User: The target is D-ribose pyranase from Actinomycetes.

Target sequence: MSNSPSNSADDNQLRKVHRMINGSVTHPDVLAALARAGHTSKVLIADGHFPAATLLSPQVPRVFLNYAPGLLSVSDVLGPLLEAVEVQDVVAATFEDGSKPPIWEDYLRLLPDHLHLGEVKGSELTTAFTDQELGLAILTGELRAASCIVLTLGLRTS

Starting nanobody, numbered sequentially along the chain: DVQLVESGGGLVNPGGSLRLSCAASGRTDSIIGMGWFRQAPGKEREFVVAILGGYLIPDAVSLEGRFTISRDNAKNTVYLQINSLRPEDTAVYYCASQEAGGLGGGFGEDDIDYWGQGTLVTVSS

Co-folded model of the target and the binder:
């Protein structure tokens, strides 16, 4: 009796939140960070090897989507995010010799045609943003090396 | 398994430079990170610099950017360039590697799967 759905009000509130969220992204912490982000804010989607504790300041909001090795991939996160927000610029990691890591096949498939995919070597990835610009880091379980991508948010028109 | 062989250690004068090499052999396709640690006499082994997943984990600020890592993918080899050598840089330098499958982006001692035997660098006083 005490553990039955006596929290019908909480259940209704969750359903109300879901009705208010009509995009491809439903993760509450991602949505909260995106809601605080303004025009020109940046989002890092990082592979599972990215040394976030070393390379990012403590003030950068983090969401951990690294449930297990390979889960989630950067591509799993990128697709829904591109549908949920307007993106004006994209920069992705390359190997140190400038060659394209395997994940670039996914980027070319997922990114809209109008976005030019910029390049940054992995050793210089943090030059793609400042602490103030970076509104969110999403840390994934992606196993492919050099699979970080940085999105610059544009104006919403919806 | 992975085997790591360091080379290039020796005696150098203060202010000089030295380049260490670490060649990996064996199951090298499982390697996601390689890097360098050092252990000075009477001190704990400490991290120097690494490449993990294609990202540079730079030397500590106290090392003042004097330690640079580079990689030759064709030879499965990493190098440590040490510039402006000081007597306090005298240590045994160890190559270290990490296998794929770990998450969290760390390259501390607990993250290392294979170690080399070390190469001694002595900087004369």
């Amino acid at each position: 009796m005490s553990n039955s759905p006596s929290n019908s009000a909480d259940d209704n509130q969750l359903r109300k939140v879901h009705r208010m969220i009509n995009g491809s992204v439903t993760h509450p912490d991602v949505l909260a960070a995106l809601a605080r982000a303004g025009h020109t804010s940046k989002v890092l989607i990082a592979d599972g090897h990215f040394p976030a504790a070393t390379l990012l300041s403590p003030q950068v909001p983090r969401v951990f989507l690294n449930y297990a090795p390979g889960l989630l991939s950067v591509s799993d996160v990128l697709g829904p995010l591109l549908e949920a927000v307007e993106v004006q610029d994209v920069v992705a990691a390359t190997f140190e010799d400038g060659s394209k890591p395997p994940i670039w096949e996914d980027y070319l498939r997922l990114l809209p045609d109008h976005l030019h995919l910029g390049e940054v070597k992995g050793s210089e990835l943090t030059t793609a943003f400042t602490d103030q610009e970076l509104g969110l880091a999403i840390l994934t379980g992606e196993l492919r090396a050099a699979s970080c991508i940085v999105l610059t948010l544009g104006l919403r028109t919806s | 398994d992975v085997q790591l062989v360091e080379s290039g250690g020796g005696l150098v004068n203060p202010g000089g430079s030295l380049r260490l090499s670490c060649a990996a052999s064996g199951r090298t396709d499982s390697i996601i990170g390689m890097g360098w640690f050092r252990q000075a006499p009477g001190k704990e082994r400490e991290f120097v610099v690494a490449i993990l997943g294609g990202y540079l984990i730079p030397d500590a600020v106290s090392l003042e950017g004097r330690f640079t890592i580079s990689r030759d993918n064709a030879k499965n080899t990493v190098y440590l360039q040490i510039n402006s050598l000081r007597p306090e840089d005298t240590a045994v330098y160890y190559c270290a590697s990490q296998e794929a499958g770990g998450l969290g982006g760390g390259f501390g001692e607990d993250d290392i799967d294979y170690w080399g035997q070390g190469t001694l660098v002595t900087v004369s006083s």

Reply: All structures and binding effects discussed here are computed predictions, not measurements.

User: What does the binder substitution G53->Y in CDR2 do?

Reply: The predicted effect is strongly negative. Binder G53 forms a backbone hydrogen bond with target A146, and with tyrosine there is no reliable bound pose. A large ring may not fit where the two backbones meet.

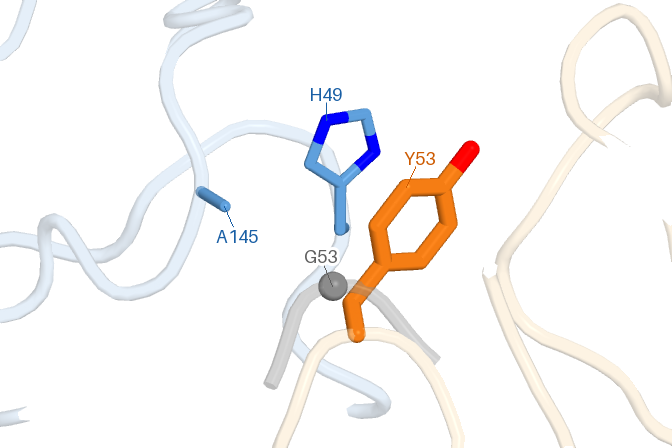
G53->Y near target H49 and A145, with the old side chain gray, the new one orange and target residues blue. These views use one predicted model apiece and draw its polar contacts as dashes; the description keeps to bonds found in a majority of the models.

User: And Y55->R, in the same loop?

Reply: It is expected to hurt badly. Binder Y55 packs against target D47, H49, F50, P51, G122, L125, A146 and C148, hydrogen bonding to D47 and the backbone of S147 and C148. The arginine variant cannot be placed with confidence, which suggests that this pocket suits a flat ring with a hydroxyl better than a flexible, charged chain.

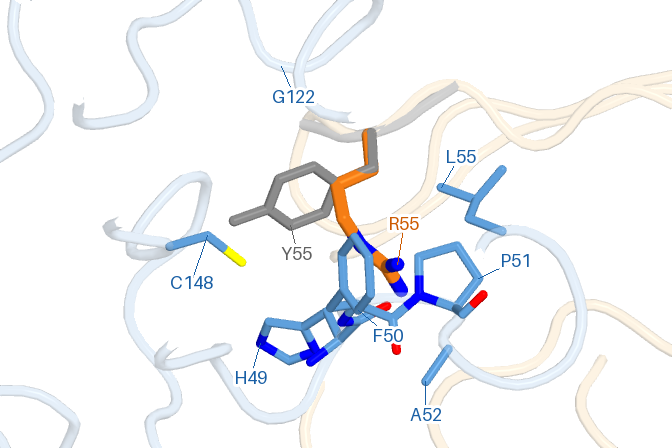
Y55->R laid onto the earlier pose, with target H49, F50, P51, G122 and C148.

User: What about a small residue at position 53, G53->S?

Reply: Serine is computed to be unfavorable, though less so than tyrosine. The pose containing the backbone bond to target A146 again becomes uncertain. The loop may need glycine's compactness or its unusual backbone angles.

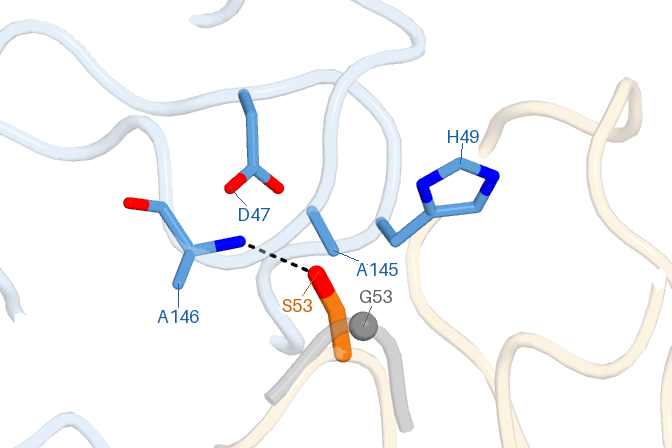
G53->S beside target D47, H49, A145 and A146.

User: How does I32->M in CDR1 fare?

Reply: It is predicted to impair binding. Binder I32 rests against target H49, while methionine yields no dependable complex. A branched, less flexible side chain may support the histidine ring better.

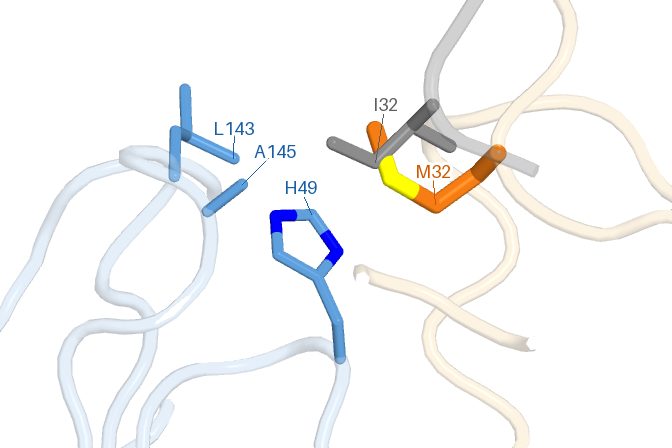
I32->M with target H49, L143 and A145.

User: Back in CDR2, what comes of I57->P?

Reply: The predicted effect is very negative. Binder I57 makes a nonpolar contact with target P51, and the proline variant has no trustworthy pose. Proline restricts the backbone and removes its amide hydrogen, so it may distort the loop.

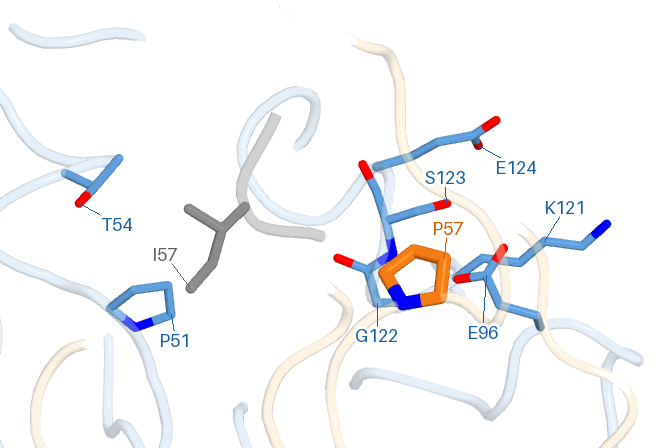
I57->P laid onto the earlier pose, near target P51, T54, G122 and S123.

User: What does G104->A do in CDR3?

Reply: It is expected to hurt. Binder G104 hydrogen bonds to target G48, backbone to backbone, and alanine leaves the binding mode unresolved. Even a methyl group may obstruct so close an approach.

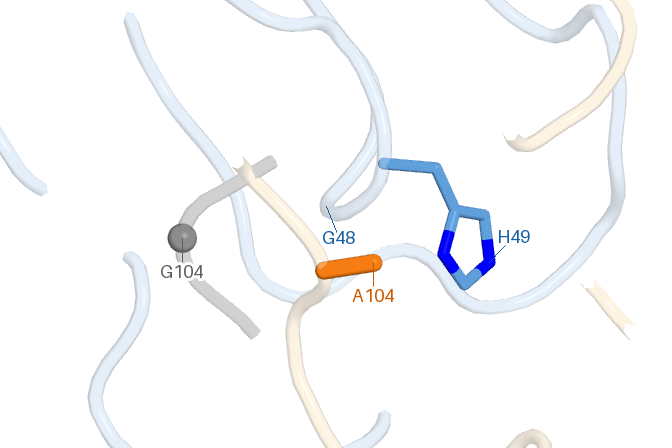
G104->A laid onto the earlier pose, beside target G48 and H49.

User: And a charged residue at position 53, G53->E?

Reply: This is computed to be highly unfavorable. No convincing pose replaces the one in which glycine bonds to target A146. Aromatic, small polar and acidic replacements all lose, so the likely problem is having a side chain here at all.

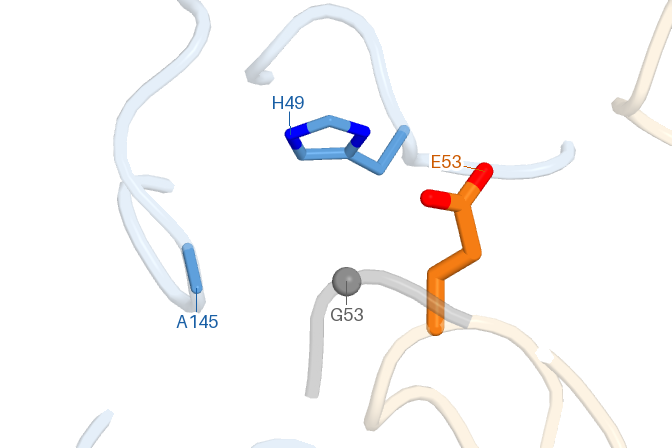
G53->E near target H49 and A145.

User: What about its neighbor, G54->N?

Reply: Asparagine is predicted to impair binding severely, so the starting design is still the baseline. Binder G54 only grazes target E96, G122 and S123, and the variant cannot be reliably positioned. Those faint contacts do not explain so large a loss.

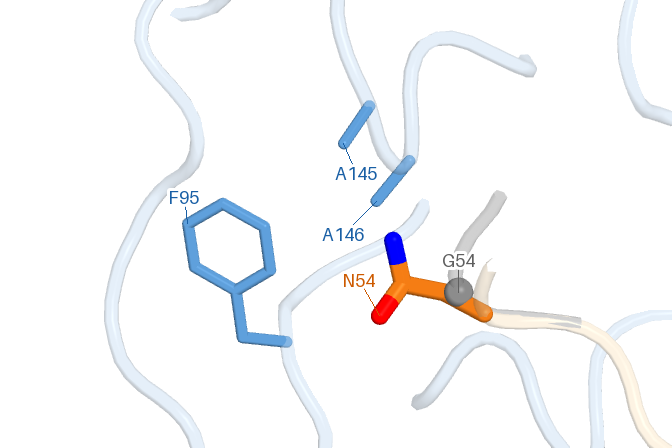
G54->N with target F95, A145 and A146.

User: And G54->V?

Reply: The predicted effect is positive, and this becomes the baseline. Where glycine hardly reaches the target, valine packs against its F95, G122 and A146 and forms a backbone hydrogen bond with its S123. Binder L52 also gains contact with target P51, although binder G53 loses its bond to target A146 and binder Y55 its bonds to the target's S147 and C148 backbone. Covering a nonpolar patch probably outweighs those losses, which would also fit the poor result for polar asparagine.

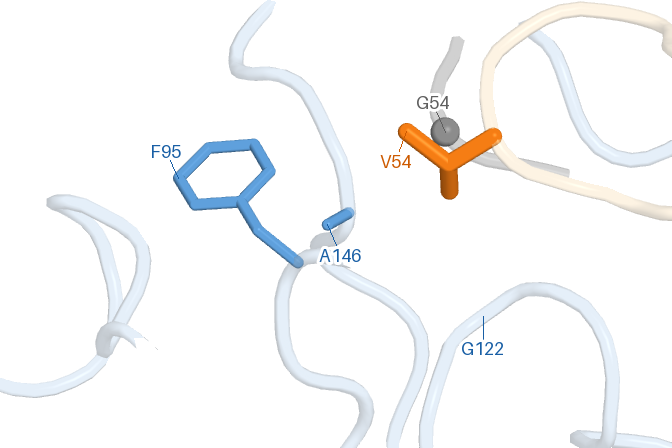
G54->V with target F95, G122 and A146.

User: On that baseline, what does G53->Y + L56->S do?

Reply: The pair is expected to hurt greatly. Binder G53 now has no stable target contact, binder L56 lies against target S123, and the variant has no credible pose. Tyrosine alone is damaging in the earlier trial, but serine's share cannot be separated.

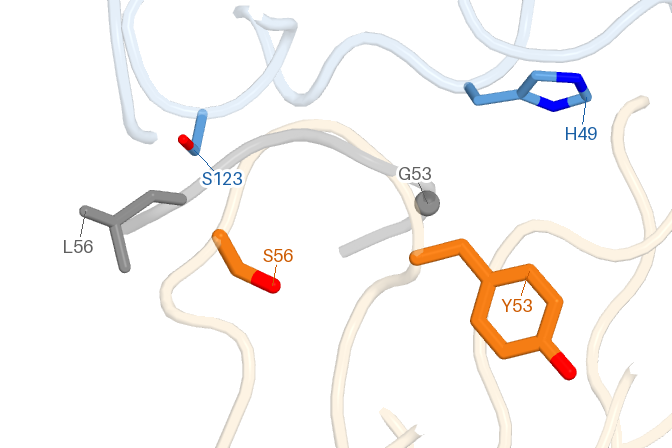
G53->Y + L56->S near target H49 and S123.

User: How about L52->E in CDR2?

Reply: It is computed to be unfavorable. Leucine packs against target P51, whereas glutamate only brushes target H49 and P51. A carboxylate is probably a poor partner for the nonpolar proline ring.

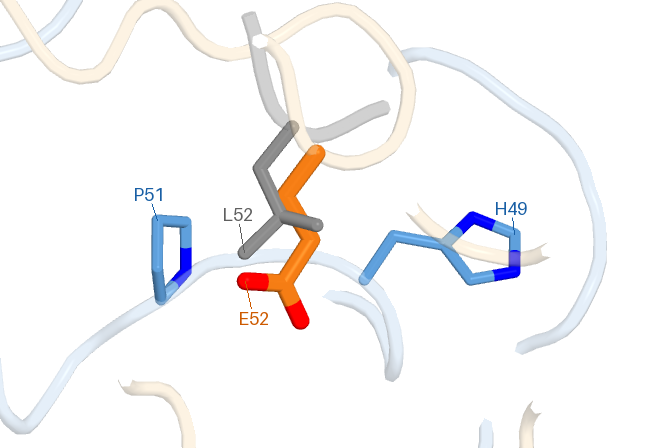
L52->E beside target H49 and P51.

User: What happens with L56->F?

Reply: It is predicted to improve binding, and it joins V54 in the baseline. Both side chains lie against target S123, but the ring may offer a broader surface. Elsewhere, binder L103 gains packing against target A68, P69 and G141, while binder L52 loses its packing with target P51, so the benefit may partly reflect how the whole binder sits.

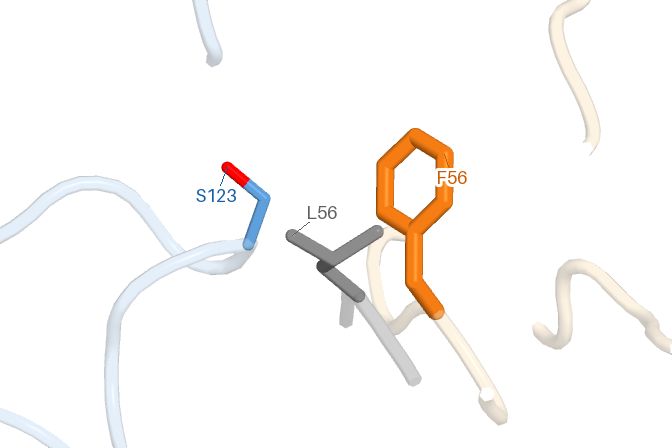
L56->F beside target S123.

User: And G105->L in CDR3?

Reply: The predicted effect is negative. Glycine lightly touches target G48, H49, F50 and P51, while leucine only skims target A53. Binder L103 also loses its packing against target A68, P69 and G141, suggesting that the added bulk displaces the loop.

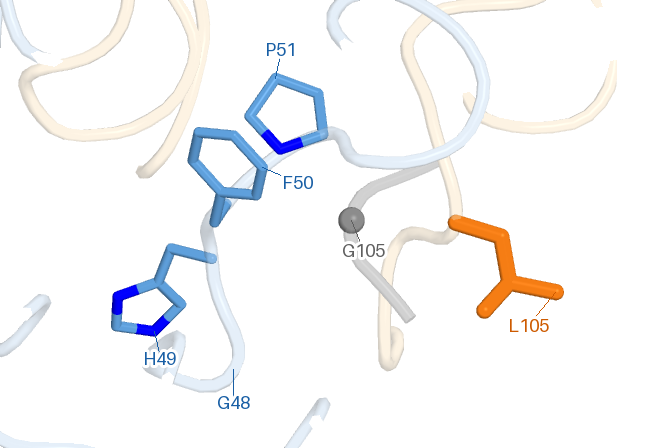
G105->L with target G48, H49, F50 and P51.

User: What does I32->K do?

Reply: Lysine is expected to hurt substantially. It gives up isoleucine's packing against target H49 and finds no lasting contact of its own. Binder L103 also loses target A68 and G141, and binder G104 loses its backbone bond to target G48. A charge here may unsettle the neighboring CDR3.

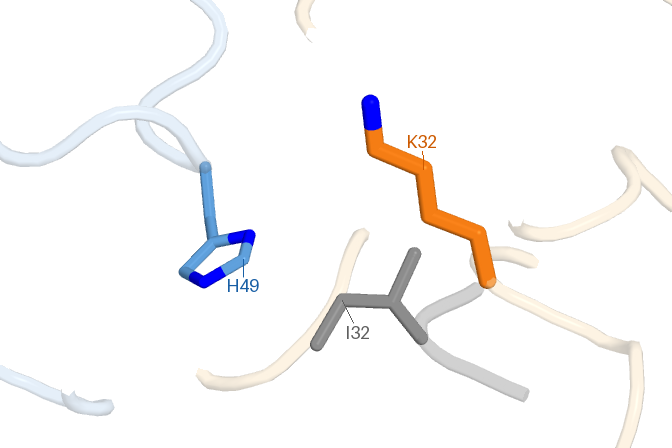
I32->K beside target H49.

User: What if it is combined, as I32->K + L52->Y?

Reply: The combination is computed to be very unfavorable. In the baseline, binder I32 packs against target H49 and binder L52 just reaches it, but the variant has no reliable pose. Lysine alone already causes a large loss, so tyrosine's own effect is unclear.

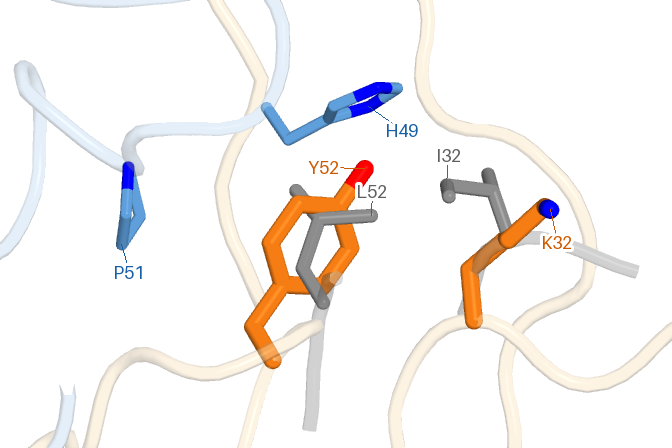
I32->K + L52->Y near target H49 and P51.

User: And the uncharged I32->Q?

Reply: Glutamine is predicted to impair binding, though less than lysine. Packing against target H49 fades to a glancing touch. Since methionine also loses, this position seems to favor isoleucine's branched shape as well as its nonpolar character.

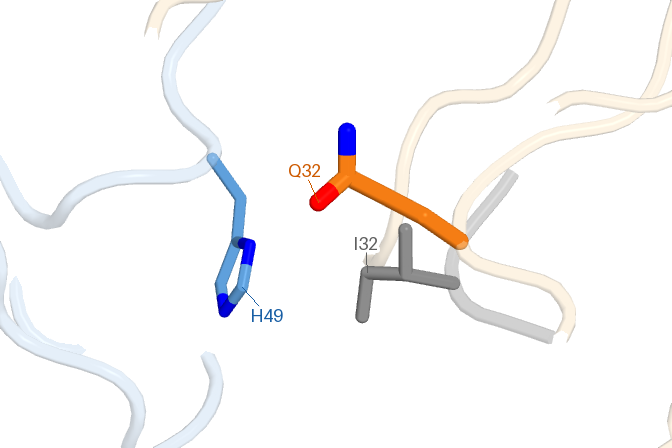
I32->Q beside target H49.

User: How does G102->R + L103->I in CDR3 fare?

Reply: The predicted effect is strongly positive, and both enter the baseline. Binder I103 keeps leucine's contacts with target A68, P69 and G141 and adds target G48 and N66. Binder G102 only grazes target H49, and arginine lightly touches target G48, H49 and L143. Isoleucine may fit this surface more closely, but neither substitution is tried alone, so the credit belongs to the pair.

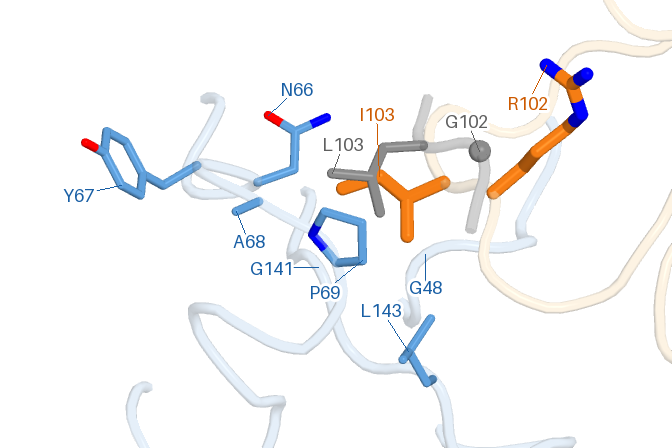
G102->R + L103->I with target G48, N66, A68, P69, G141 and L143.

User: What about V54->D + F56->L?

Reply: Together they are expected to hurt a great deal. Aspartate keeps valine's packing against target F95 and A146 and the backbone bond to target S123, loses target G122, and adds a hydrogen bond to the target's A146 backbone. Leucine, like phenylalanine, rests on target S123. Binder L52 shifts from target H49 to P51, binder Y55 gains target L125, and binder G105 loses a backbone bond to target G48. Burying a charge beside target F95 is plausibly costly, but the pair also undoes the favorable L56->F, so the blame cannot be divided.

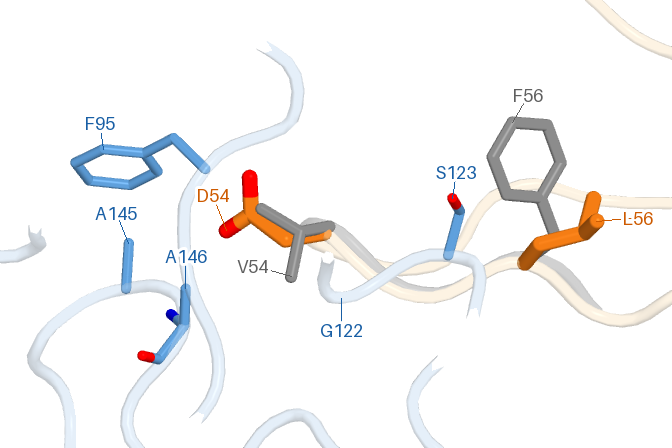
V54->D + F56->L with target F95, G122, S123, A145 and A146.

User: Which design is best overall?

Reply: The one carrying G54->V + L56->F + G102->R + L103->I. It is predicted to bind far better than the start, and its interface is modelled with confidence.

Its sequence is: DVQLVESGGGLVNPGGSLRLSCAASGRTDSIIGMGWFRQAPGKEREFVVAILGVYFIPDAVSLEGRFTISRDNAKNTVYLQINSLRPEDTAVYYCASQEAGRIGGGFGEDDIDYWGQGTLVTVSS

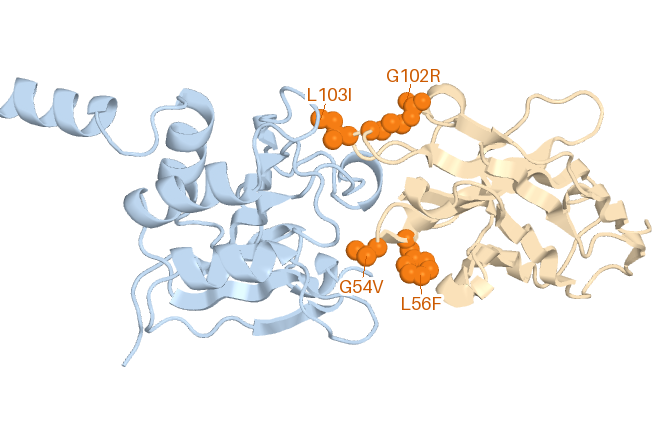
The whole final complex, with the target pale blue, the binder pale orange and the side chains that differ from the start as orange spheres.

User: What does this target want from a binder?

Reply: The predictions favor nonpolar and aromatic packing around the target's D47 to P51 loop, supported by backbone hydrogen bonds. In CDR2, they favor tyrosine at 55 to fill the pocket and bond to target D47, and a compact nonpolar valine at 54 against target F95, G122 and A146. Around these sit phenylalanine at 56 on target S123, isoleucine at 57 on target P51 and T54, and leucine at 52 on target H49. In CDR1, isoleucine at 32 also supports target H49.

In CDR3, the predictions favor isoleucine at 103 against target G48, N66, A68, P69 and G141, together with arginine at 102, whose separate role is unknown. Glycines at 104 and 105 bond to the backbone of target G48.

They argue against adding side chains at binder positions 53, 104 and 105, placing polar or charged residues at 32, 52 and 54, and using methionine at 32, arginine at 55 or proline at 57.